Interviewer: Which surface of the target does this antibody cover?

Designer: It covers a helix, the glycine-rich loop after it and a neighbouring strand of a DUF3107 domain-containing protein from Actinomycetota. The structures, and every verdict on whether binding rises, falls or holds, are computed rather than measured.

Interviewer: The target sequence is: MRREVSIGFSGGQVLSARMDEDALRTLTGALGGQGWHEVTLEDGAVRLRLDEVVYVRVDASAHRVGFG

The starting antibody Fv is: VH: EVQLLESGGGLVQPGGSLRLSCAASGFTFSDYAMSWVRQAPGKGLEWVSSISGGGIVLYYADSVKGRFTISRDNSKNTLYLQMNSLRAEDTAVYYCARPIRKKNGIFNGMDVWGQGTTVTVSS VL: QAVLTQPASLSASPGASASLTCTLRSGFNVGDFNIYWYQQKPGSPPQYLLRYYSDSNKQQGSGVPSRFSGSKDASANAGILLISGLQSEDEADYYCMILDMIATVFGGGTKLTVL

A model of the two together, with the target as the first chain:
């Protein structure tokens, strides 16, 4: 099952992508930590700095989700 | 010194409503996400709800979704939990908590906890 | 849905070590999660102890003695809180916690008795 996700960074840059739930669990499970983290997206991969992530917004069919 | 102080607990009948408050001091409140965590008598910790620093992003545990509303007033450094349609299983000490760091706030553990306010839902 | 399971109680002698386990439900990989640990004494709110993701990605809570440490047992799919050199004041309830997508998930807690 794929989810719409927005990842915000401290410089104001936003990465919007689709991720399956396993990839999203891997990302959200590591948030709060530090260092480089590889994220699998629908059409590729990205390495991001966990320290620089300001928010992750997850779109859910059963809930309203997101971060300001 | 960073401090969180909950208030507004009390005795309420099933189906009733109650509003909890959490006064924050010693830090820039609007920079931090905030959470409510509850603990039923003799039981473990249960996450209730979280809200982003800007107040726009809200998450709820399935057990309270549709009945509880988290909110904040950044001008008053205060977190709120509006509890409606209360049930006996909502009886607990309610803690407010601040995450370890302001970035990734909702997806972060909690390092500052208030002393808690007690909600009792009973006939 | 992620679930964390902790033994209800554990006893250990003063000066010994206690190893508290926090087992993640089958279908989830403990290696994917920060494991947060909390101590709670009767009548008090929880106190943050530490976070463990890996040996190179961990954080000790402010003022928490180094005799408290975290690790993971991949074969058991569990987070581990190790308390060495047990003291009587370590008698408390201990909770583990993870963040699973949008949800904060706590374990059921372990009551540690030092006798």
């Amino acid at each position: 099952m794929r989810r719409e996700v927005s990842i915000g960074f401290s410089g104001g840059q936003v990465l919007s992508a689709r991720m399956d739930e396993d990839a999203l669990r891997t990302l959200t499970g590591a948030l709060g930590g530090q260092g480089w983290h590889e994220v699998t997206l629908e059409d590729g991969a990205v390495r991001l700095r966990l320290d620089e992530v300001v928010y992750v917004r997850v779109d859910a069919s059963a809930h309203r989700v997101g971060f300001g | 010194e960073v401090q969180l102080l909950e208030s507004g607990g009390g005795l309420v009948q099933p189906g009733g409503s109650l509003r909890l408050s959490c006064a924050a001091s010693g830090f820039t409140f609007s920079d931090y996400a905030m959470s409510w965590v509850r603990q039923a008598p003799g039981k473990g910790l249960e996450w209730v709800s979280s809200i982003s620093g800007g107040g726009i992003v809200l998450y709820y545990a399935d057990s309270v979704k549709g009945r509880f509303t988290i909110s904040r007033d950044n001008s008053k450094n205060t977190l709120y939990l509006q509890m409606n349609s209360l049930r006996a299983e909502d009886t607990a000490v309610y803690y407010c908590a601040r995450p370890i760091r302001k970035k990734n706030g909702i997806f972060n553990g909690m390092d500052v906890w208030g002393q808690g306010t007690t909600v009792t839902v009973s006939s | 849905q992620a679930v964390l399971t902790q033994p209800a109680s554990l006893s250990a002698s003063p000066g010994a070590s206690a190893s508290l386990t926090c087992t993640l439900r089958s279908g989830f990989n403990v290696g994917d999660f920060n494991i947060y640990w909390y101590q709670q004494k009767p009548g008090s709110p929880p106190q943050y102890l530490l976070r463990y993701y890996s040996d190179s990605n961990k954080q000790q809570g402010s003022g928490v003695p180094s005799r408290f440490s975290g690790s993971k047992d991949a074969s058991a799919n569990a987070g581990i809180l190790l308390i060495s050199g047990l003291q009587s004041e370590d008698e408390a309830d201990y909770y583990c916690m993870i963040l699973d997508m949008i949800a904060t998930v706590f374990g059921g807690g372990t009551k540690l008795t030092v006798l």

Numbering runs sequentially along each chain, not by an antibody scheme. Each trial is compared with the best design so far, the parent sequence.

Light-chain M101 rests against target E21, L24 and R25, and its backbone hydrogen-bonds to T28. So if I introduce M101S, does predicted binding go down?

Designer: Yes, it drops sharply, and the antibody can no longer be placed reliably on the target. Serine is probably too small and polar to cover that face of the helix. Methionine stays.

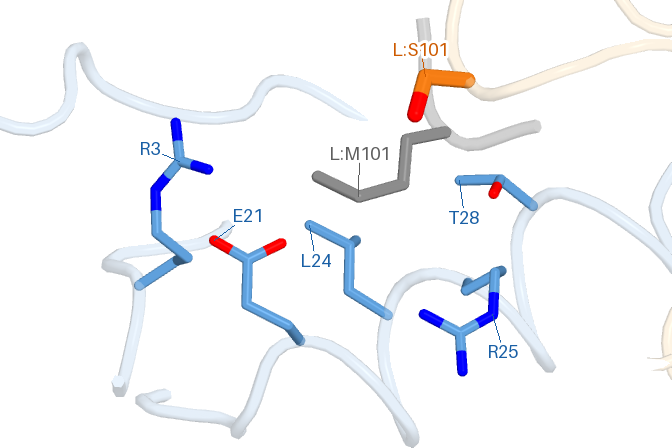
Light-chain M101S is shown with the old side chain gray, the new one orange, and target residues including E21, L24, R25 and T28 blue. Only one of the repeated predictions is pictured each time, with dashes for its possible hydrogen bonds; the discussion ignores those that don't recur across predictions.

Interviewer: Heavy-chain N104 touches target V53 and hydrogen-bonds to the backbones of L50 and V54. Does N104G make this a weaker binder?

Designer: No, predicted binding is about the same. Glycine makes a backbone hydrogen bond with target V53 instead, and light-chain R51 leaves target G32. The asparagine side chain seems dispensable, but the parent sequence stands.

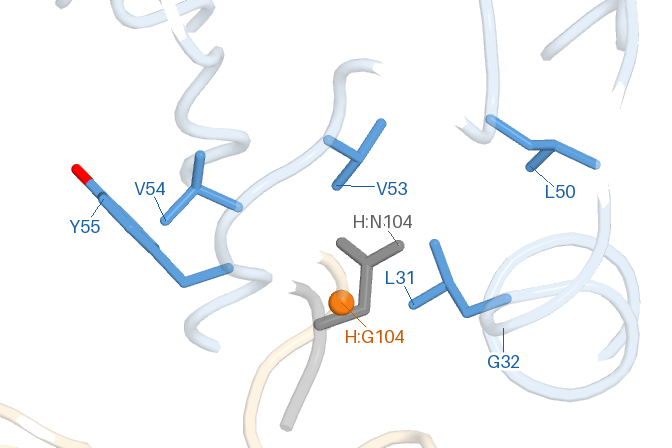
Heavy-chain N104G is shown with target L50, V53, V54 and Y55.

Interviewer: Heavy-chain L58 has no lasting target contact, and light-chain F33 lies against target G29. Is a variant with L58I and F33Y expected to keep, gain or lose binding?

Designer: It is likely to keep it. Isoleucine also finds no steady partner, and tyrosine covers target G29, suggesting that either ring suits this spot. Neither swap is adopted.

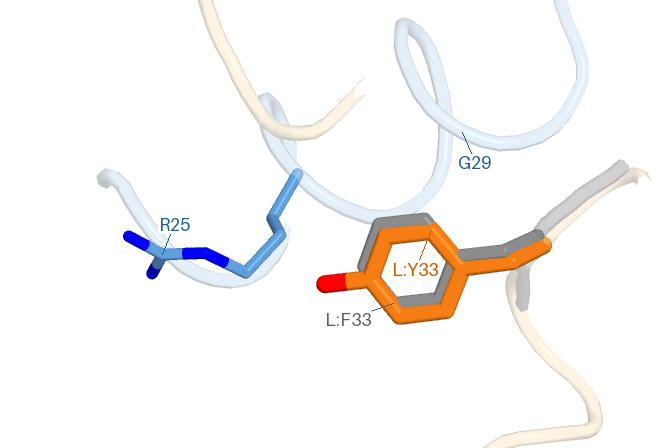
Light-chain F33Y is shown with target R25 and G29.

Interviewer: Heavy-chain F107 nestles against target T28, L31 and V56, and the light-chain S56 backbone bonds to target Q34. If I introduce heavy-chain F107R and light-chain S56N, plus heavy-chain N104G by the target strand and light-chain F33W over target G29, does binding go down?

Designer: Yes, it is predicted to drop steeply, with no dependable bound arrangement. Putting arginine's charge against a hydrophobic patch is a plausible cause, but this trial cannot separate the swaps. All are discarded.

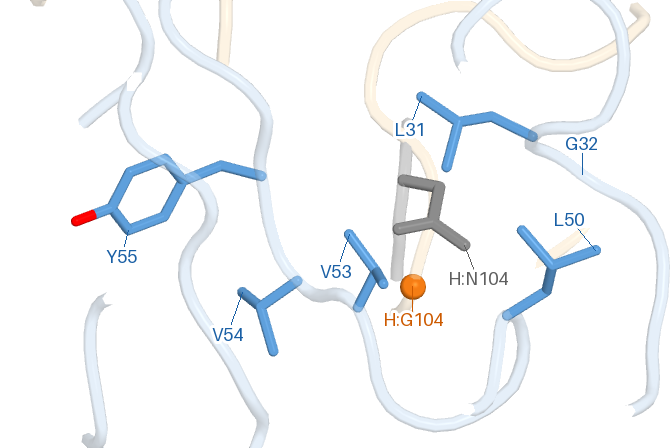
Heavy-chain N104G, with the variant laid onto the earlier pose, is shown near target L50, V53 and V54.

Interviewer: The next trial combines heavy-chain G54D and F107G with light-chain F28L and L99V. Heavy-chain G54 has no stable contact, while F107 covers that hydrophobic patch. Light-chain F28 leans on target R25, and light-chain L99 grazes target T28 and G29. Does this make a weaker binder?

Designer: No, a stronger one in the prediction, and it becomes the parent sequence. Heavy-chain D54 and G107 make no steady contact, while light-chain L28 and V99 touch what their predecessors did. The antibody shifts, bringing light-chain F33 and the like-charged light-chain R25 up to target R25, while heavy-chain N104 lets go of target L50 and V53. These contacts do not explain the gain, and no single swap can take credit.

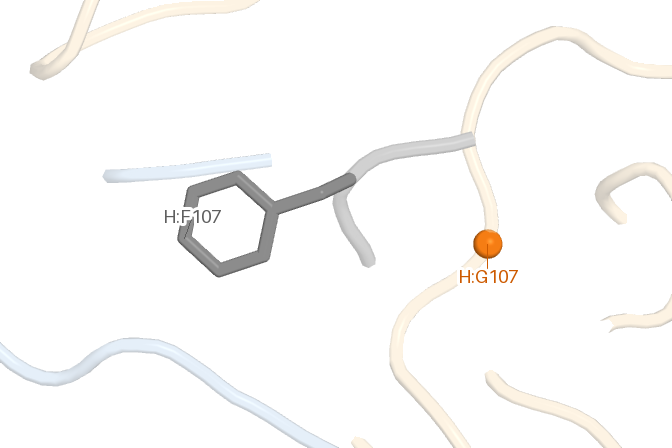
Heavy-chain F107G is shown with the old binder laid onto the new pose and no target residue close enough to draw.

Interviewer: Light-chain M101 still sits against target E21, L24 and R25 and bonds to T28. Should M101I keep, gain or lose binding?

Designer: It is predicted to gain, and the swap is carried forward. Isoleucine keeps those contacts, the antibody shifts again, and heavy-chain Y59 gains a hydrogen bond to the target V58 backbone. A stiffer, branched side chain may fit better while supplying the hydrophobic bulk that serine lacks.

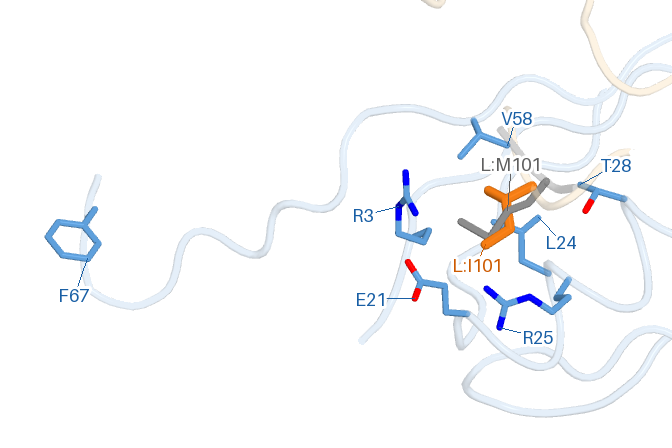
Light-chain M101I is shown with target E21, L24, R25, T28 and V58.

Interviewer: Heavy-chain I100 has no regular partner on the target. So if I introduce I100R, does binding go down?

Designer: No, computed binding holds steady. Arginine finds no partner either, which probably explains the indifference. The parent sequence keeps isoleucine.

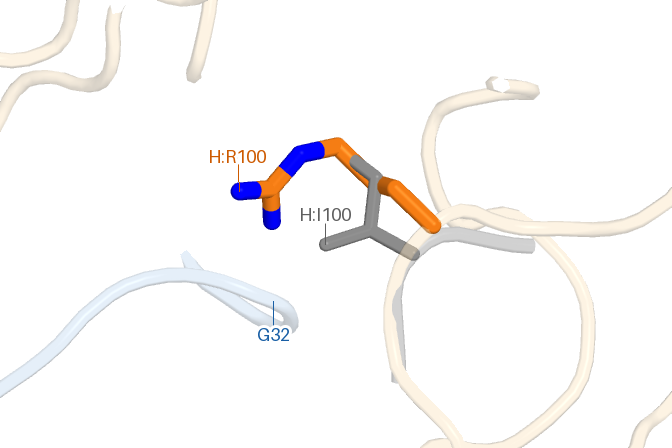
Heavy-chain I100R is shown with target G32.

Interviewer: Light-chain D100 presses against target R25 and forms a salt bridge with it. Does D100G weaken the binder?

Designer: Yes, it is predicted to be far weaker, so aspartate stays. Glycine makes a backbone hydrogen bond to target T28, but the salt bridge is gone, as are the contacts of heavy-chain V57 and Y59 with target R57 and V58. New light-chain contacts with target F67 do not compensate. The likely cost is leaving target R25 without its acidic partner.

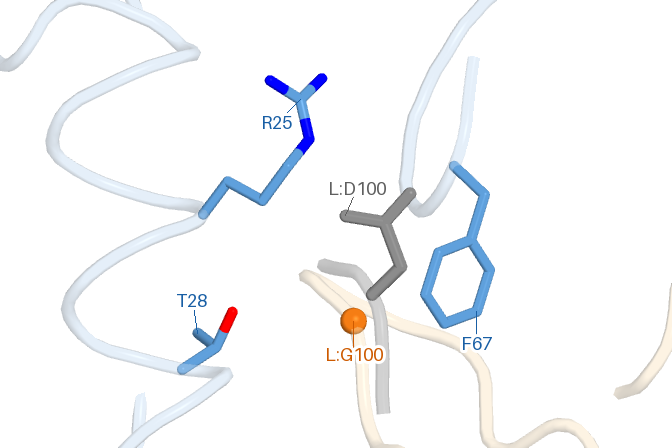
Light-chain D100G is shown with target R25, T28 and F67.

Interviewer: In the current parent sequence, heavy-chain D54 forms a salt bridge with target R57, as light-chain D100 does with target R25. Are D54E and D100E together expected to keep, gain or lose binding?

Designer: They are likely to keep it. Light-chain E100 preserves its bridge, suggesting that charge matters more than length there. Heavy-chain E54 loses its bridge and only brushes target Y55, and light-chain S56 loses its bond to target Q34. Neither swap is retained.

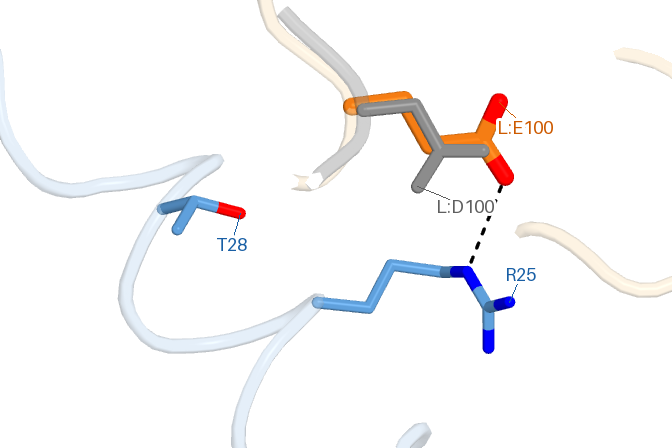
Light-chain D100E is shown with target R25 and T28.

Interviewer: Heavy-chain Y59 bonds to the target V58 backbone. Light-chain L28 touches target R25, light-chain D32 touches target T26, and light-chain I101 lies along the helix. If I introduce heavy-chain Y59L with light-chain L28I, D32G and I101L, does binding go down?

Designer: Yes, the predicted drop is large, and the set is rejected. Light-chain L101 keeps the helix contacts, but light-chain I28 and G32 only skim the target, and heavy-chain L59 loses the hydrogen bond. Other contacts with target R25, L31 and R57 also disappear. Several losses may add up, though none is isolated.

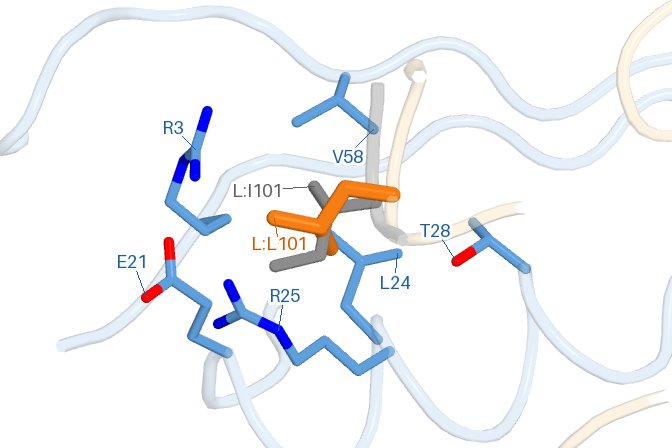
Light-chain I101L is shown with target E21, L24, R25 and T28.

Interviewer: Heavy-chain G107 has no steady contact, and heavy-chain N108 just reaches target G32. Do G107L and N108T make a weaker binder?

Designer: No, modelled binding is essentially unchanged. Leucine meets target L31 and V56, and threonine settles on target G32. Heavy-chain K103 pairs with target E52 and heavy-chain N104 touches target V53, while light-chain S56 loses its bond to target Q34. Refilling this space seems to bring no net benefit, so the parent sequence stands.

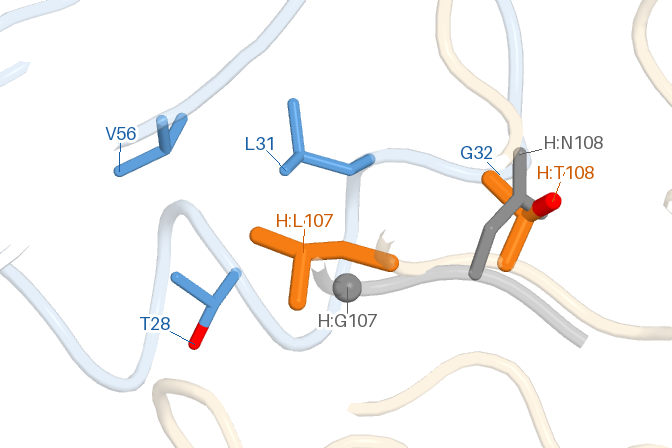
Heavy-chain G107L and N108T are shown with target T28, L31, G32 and V56.

Interviewer: Heavy-chain V57 lies against target R57, and heavy-chain N104 now rests on target Y55. Is the variant with V57D and N104L expected to keep, gain or lose binding?

Designer: It is expected to gain, and both swaps enter the parent sequence. Aspartate keeps the contact with target R57 and adds a salt bridge, while leucine tucks against target L31, V53 and V54. Heavy-chain R101 picks up target D51 and the V53 backbone, though heavy-chain Y59 and light-chain I102 release target V58. Charge pairing and hydrophobic burial both plausibly help, but their shares are unknown.

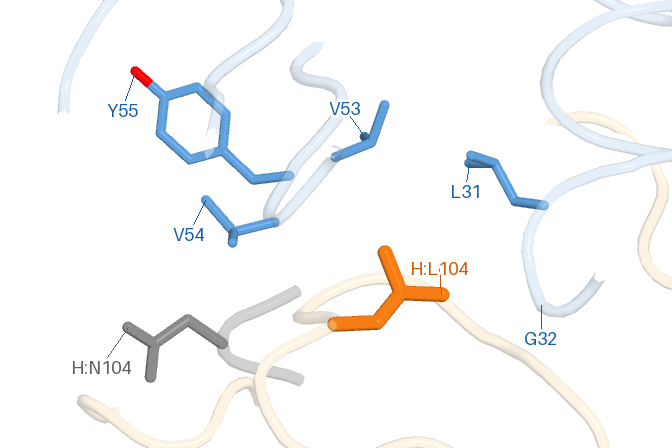
Heavy-chain N104L, with the old binder laid onto the new pose, is shown near target L31, V53, V54 and Y55.

Interviewer: Light-chain D32 touches target T26. So if I introduce D32H, does binding go down?

Designer: No, it holds steady in the prediction. Histidine keeps the contact and adds a hydrogen bond to target T26, which may merely replace a bond to water. The swap is not kept.

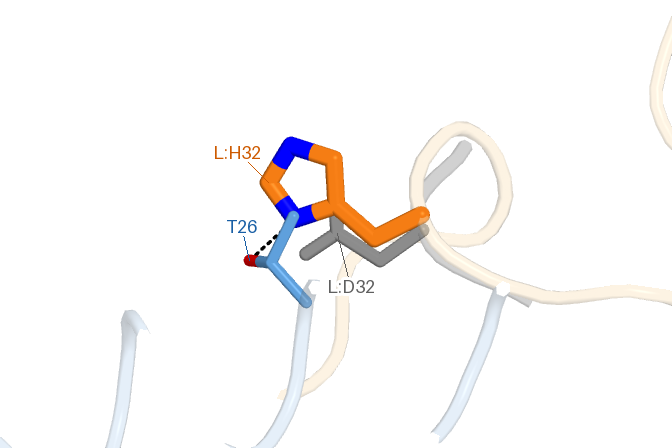
Light-chain D32H is shown with target T26.

Interviewer: Heavy-chain Y59 now only grazes target V56. Does Y59G weaken the binder?

Designer: No, predicted binding is much the same. Glycine makes no lasting contact. Heavy-chain I56 and K103 gain contacts while heavy-chain R101 and L104 lose some. The ring apparently contributes little in this pose, but with no gain, tyrosine stays.

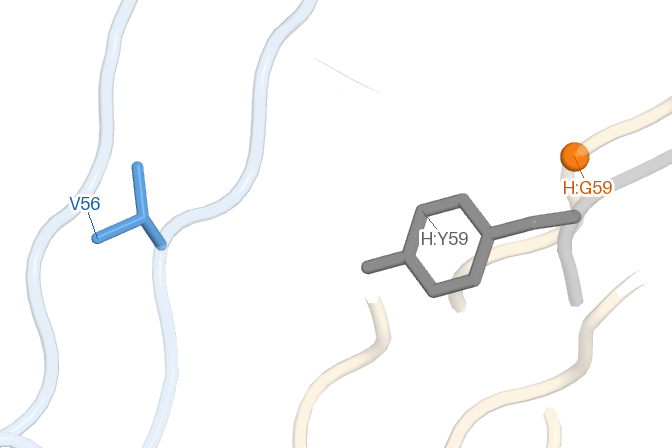
Heavy-chain Y59G is shown with target V56.

Interviewer: Heavy-chain L104 covers target L31, V53 and V54, and light-chain N57 touches target Q34 and bonds to its backbone. Heavy-chain M110 and light-chain T104 have no steady contacts. Should heavy-chain L104V and M110L with light-chain N57D and T104P keep, gain or lose binding?

Designer: They are predicted to lose binding, and are dropped. Valine contacts only target V54, with a backbone hydrogen bond. Aspartate keeps the bond to target Q34 but leans on G33, and the other two still lack partners. Contacts around target L31 and G32 also rearrange. Valine's shorter reach may be responsible, although proline could also disturb its loop.

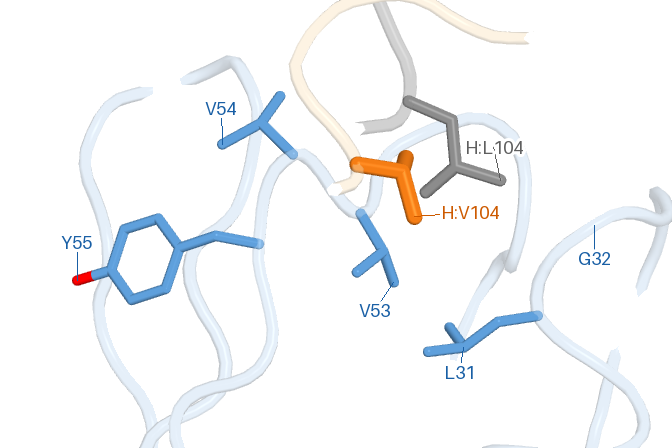
Heavy-chain L104V is shown with target L31, V53 and V54.

Interviewer: Light-chain S56 now makes only glancing contact with target Q34. If I introduce S56R, does binding go down?

Designer: No, it is computed to hold steady. Arginine bonds to target Q34 through its backbone, so the side chain probably adds little. Serine stays.

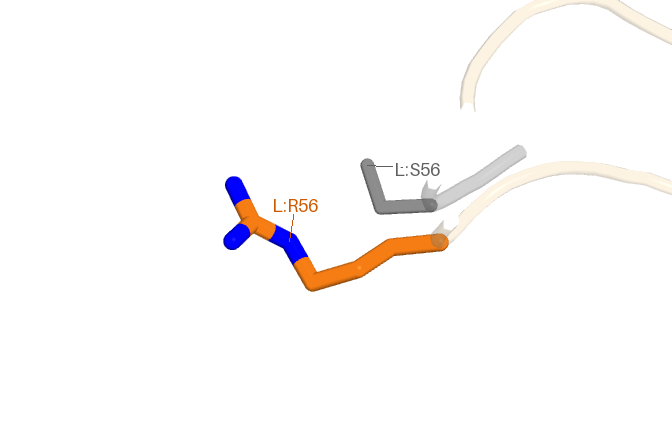
Light-chain S56R is shown with no target residue close enough to draw.

Interviewer: Which design comes out best overall?

Designer: The one carrying heavy-chain G54D, V57D, N104L and F107G with light-chain F28L, L99V and M101I. It is predicted to bind far better than the start, and its interface is modelled with confidence.

Its sequence is: VH: EVQLLESGGGLVQPGGSLRLSCAASGFTFSDYAMSWVRQAPGKGLEWVSSISGDGIDLYYADSVKGRFTISRDNSKNTLYLQMNSLRAEDTAVYYCARPIRKKLGIGNGMDVWGQGTTVTVSS VL: QAVLTQPASLSASPGASASLTCTLRSGLNVGDFNIYWYQQKPGSPPQYLLRYYSDSNKQQGSGVPSRFSGSKDASANAGILLISGLQSEDEADYYCMIVDIIATVFGGGTKLTVL

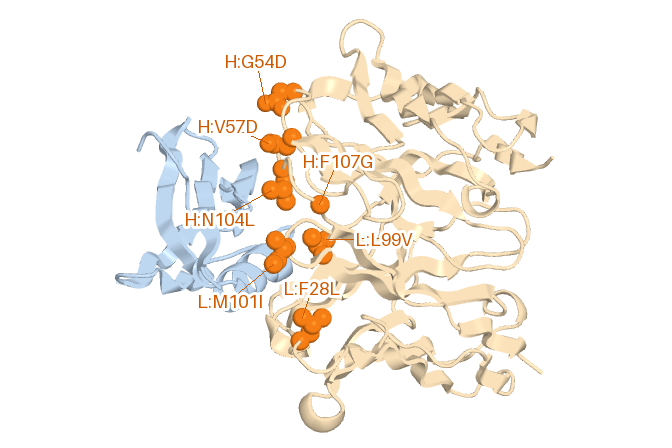
The final complex is shown with the target pale blue, the binder pale orange and the side chains that differ from the start as orange spheres.

Interviewer: What does this target want from a binder?

Designer: At the helix, the predictions favor an acid at light-chain 100 to pair with target R25, and a hydrophobic side chain at light-chain 101 against target E21, L24 and R25, with isoleucine ahead of methionine. Single swaps support both points. Light-chain N34 also hydrogen-bonds to the target backbone from G29 to L31, though no trial tests it.

At the strand, they favor aspartate at heavy-chain 57 facing target R57, together with leucine at heavy-chain 104 across target L31, V53 and V54. That evidence comes from the pair. Heavy-chain 107 can do without a large side chain, and an extra hydrogen bond at light-chain 32 or 56 brings no clear predicted gain.

Above all, the predictions argue against trimming light-chain 100 to glycine or light-chain 101 to serine. More tentatively, since these swaps appear only in combinations, they argue against arginine at heavy-chain 107 and against shortening the leucine at heavy-chain 104 to valine.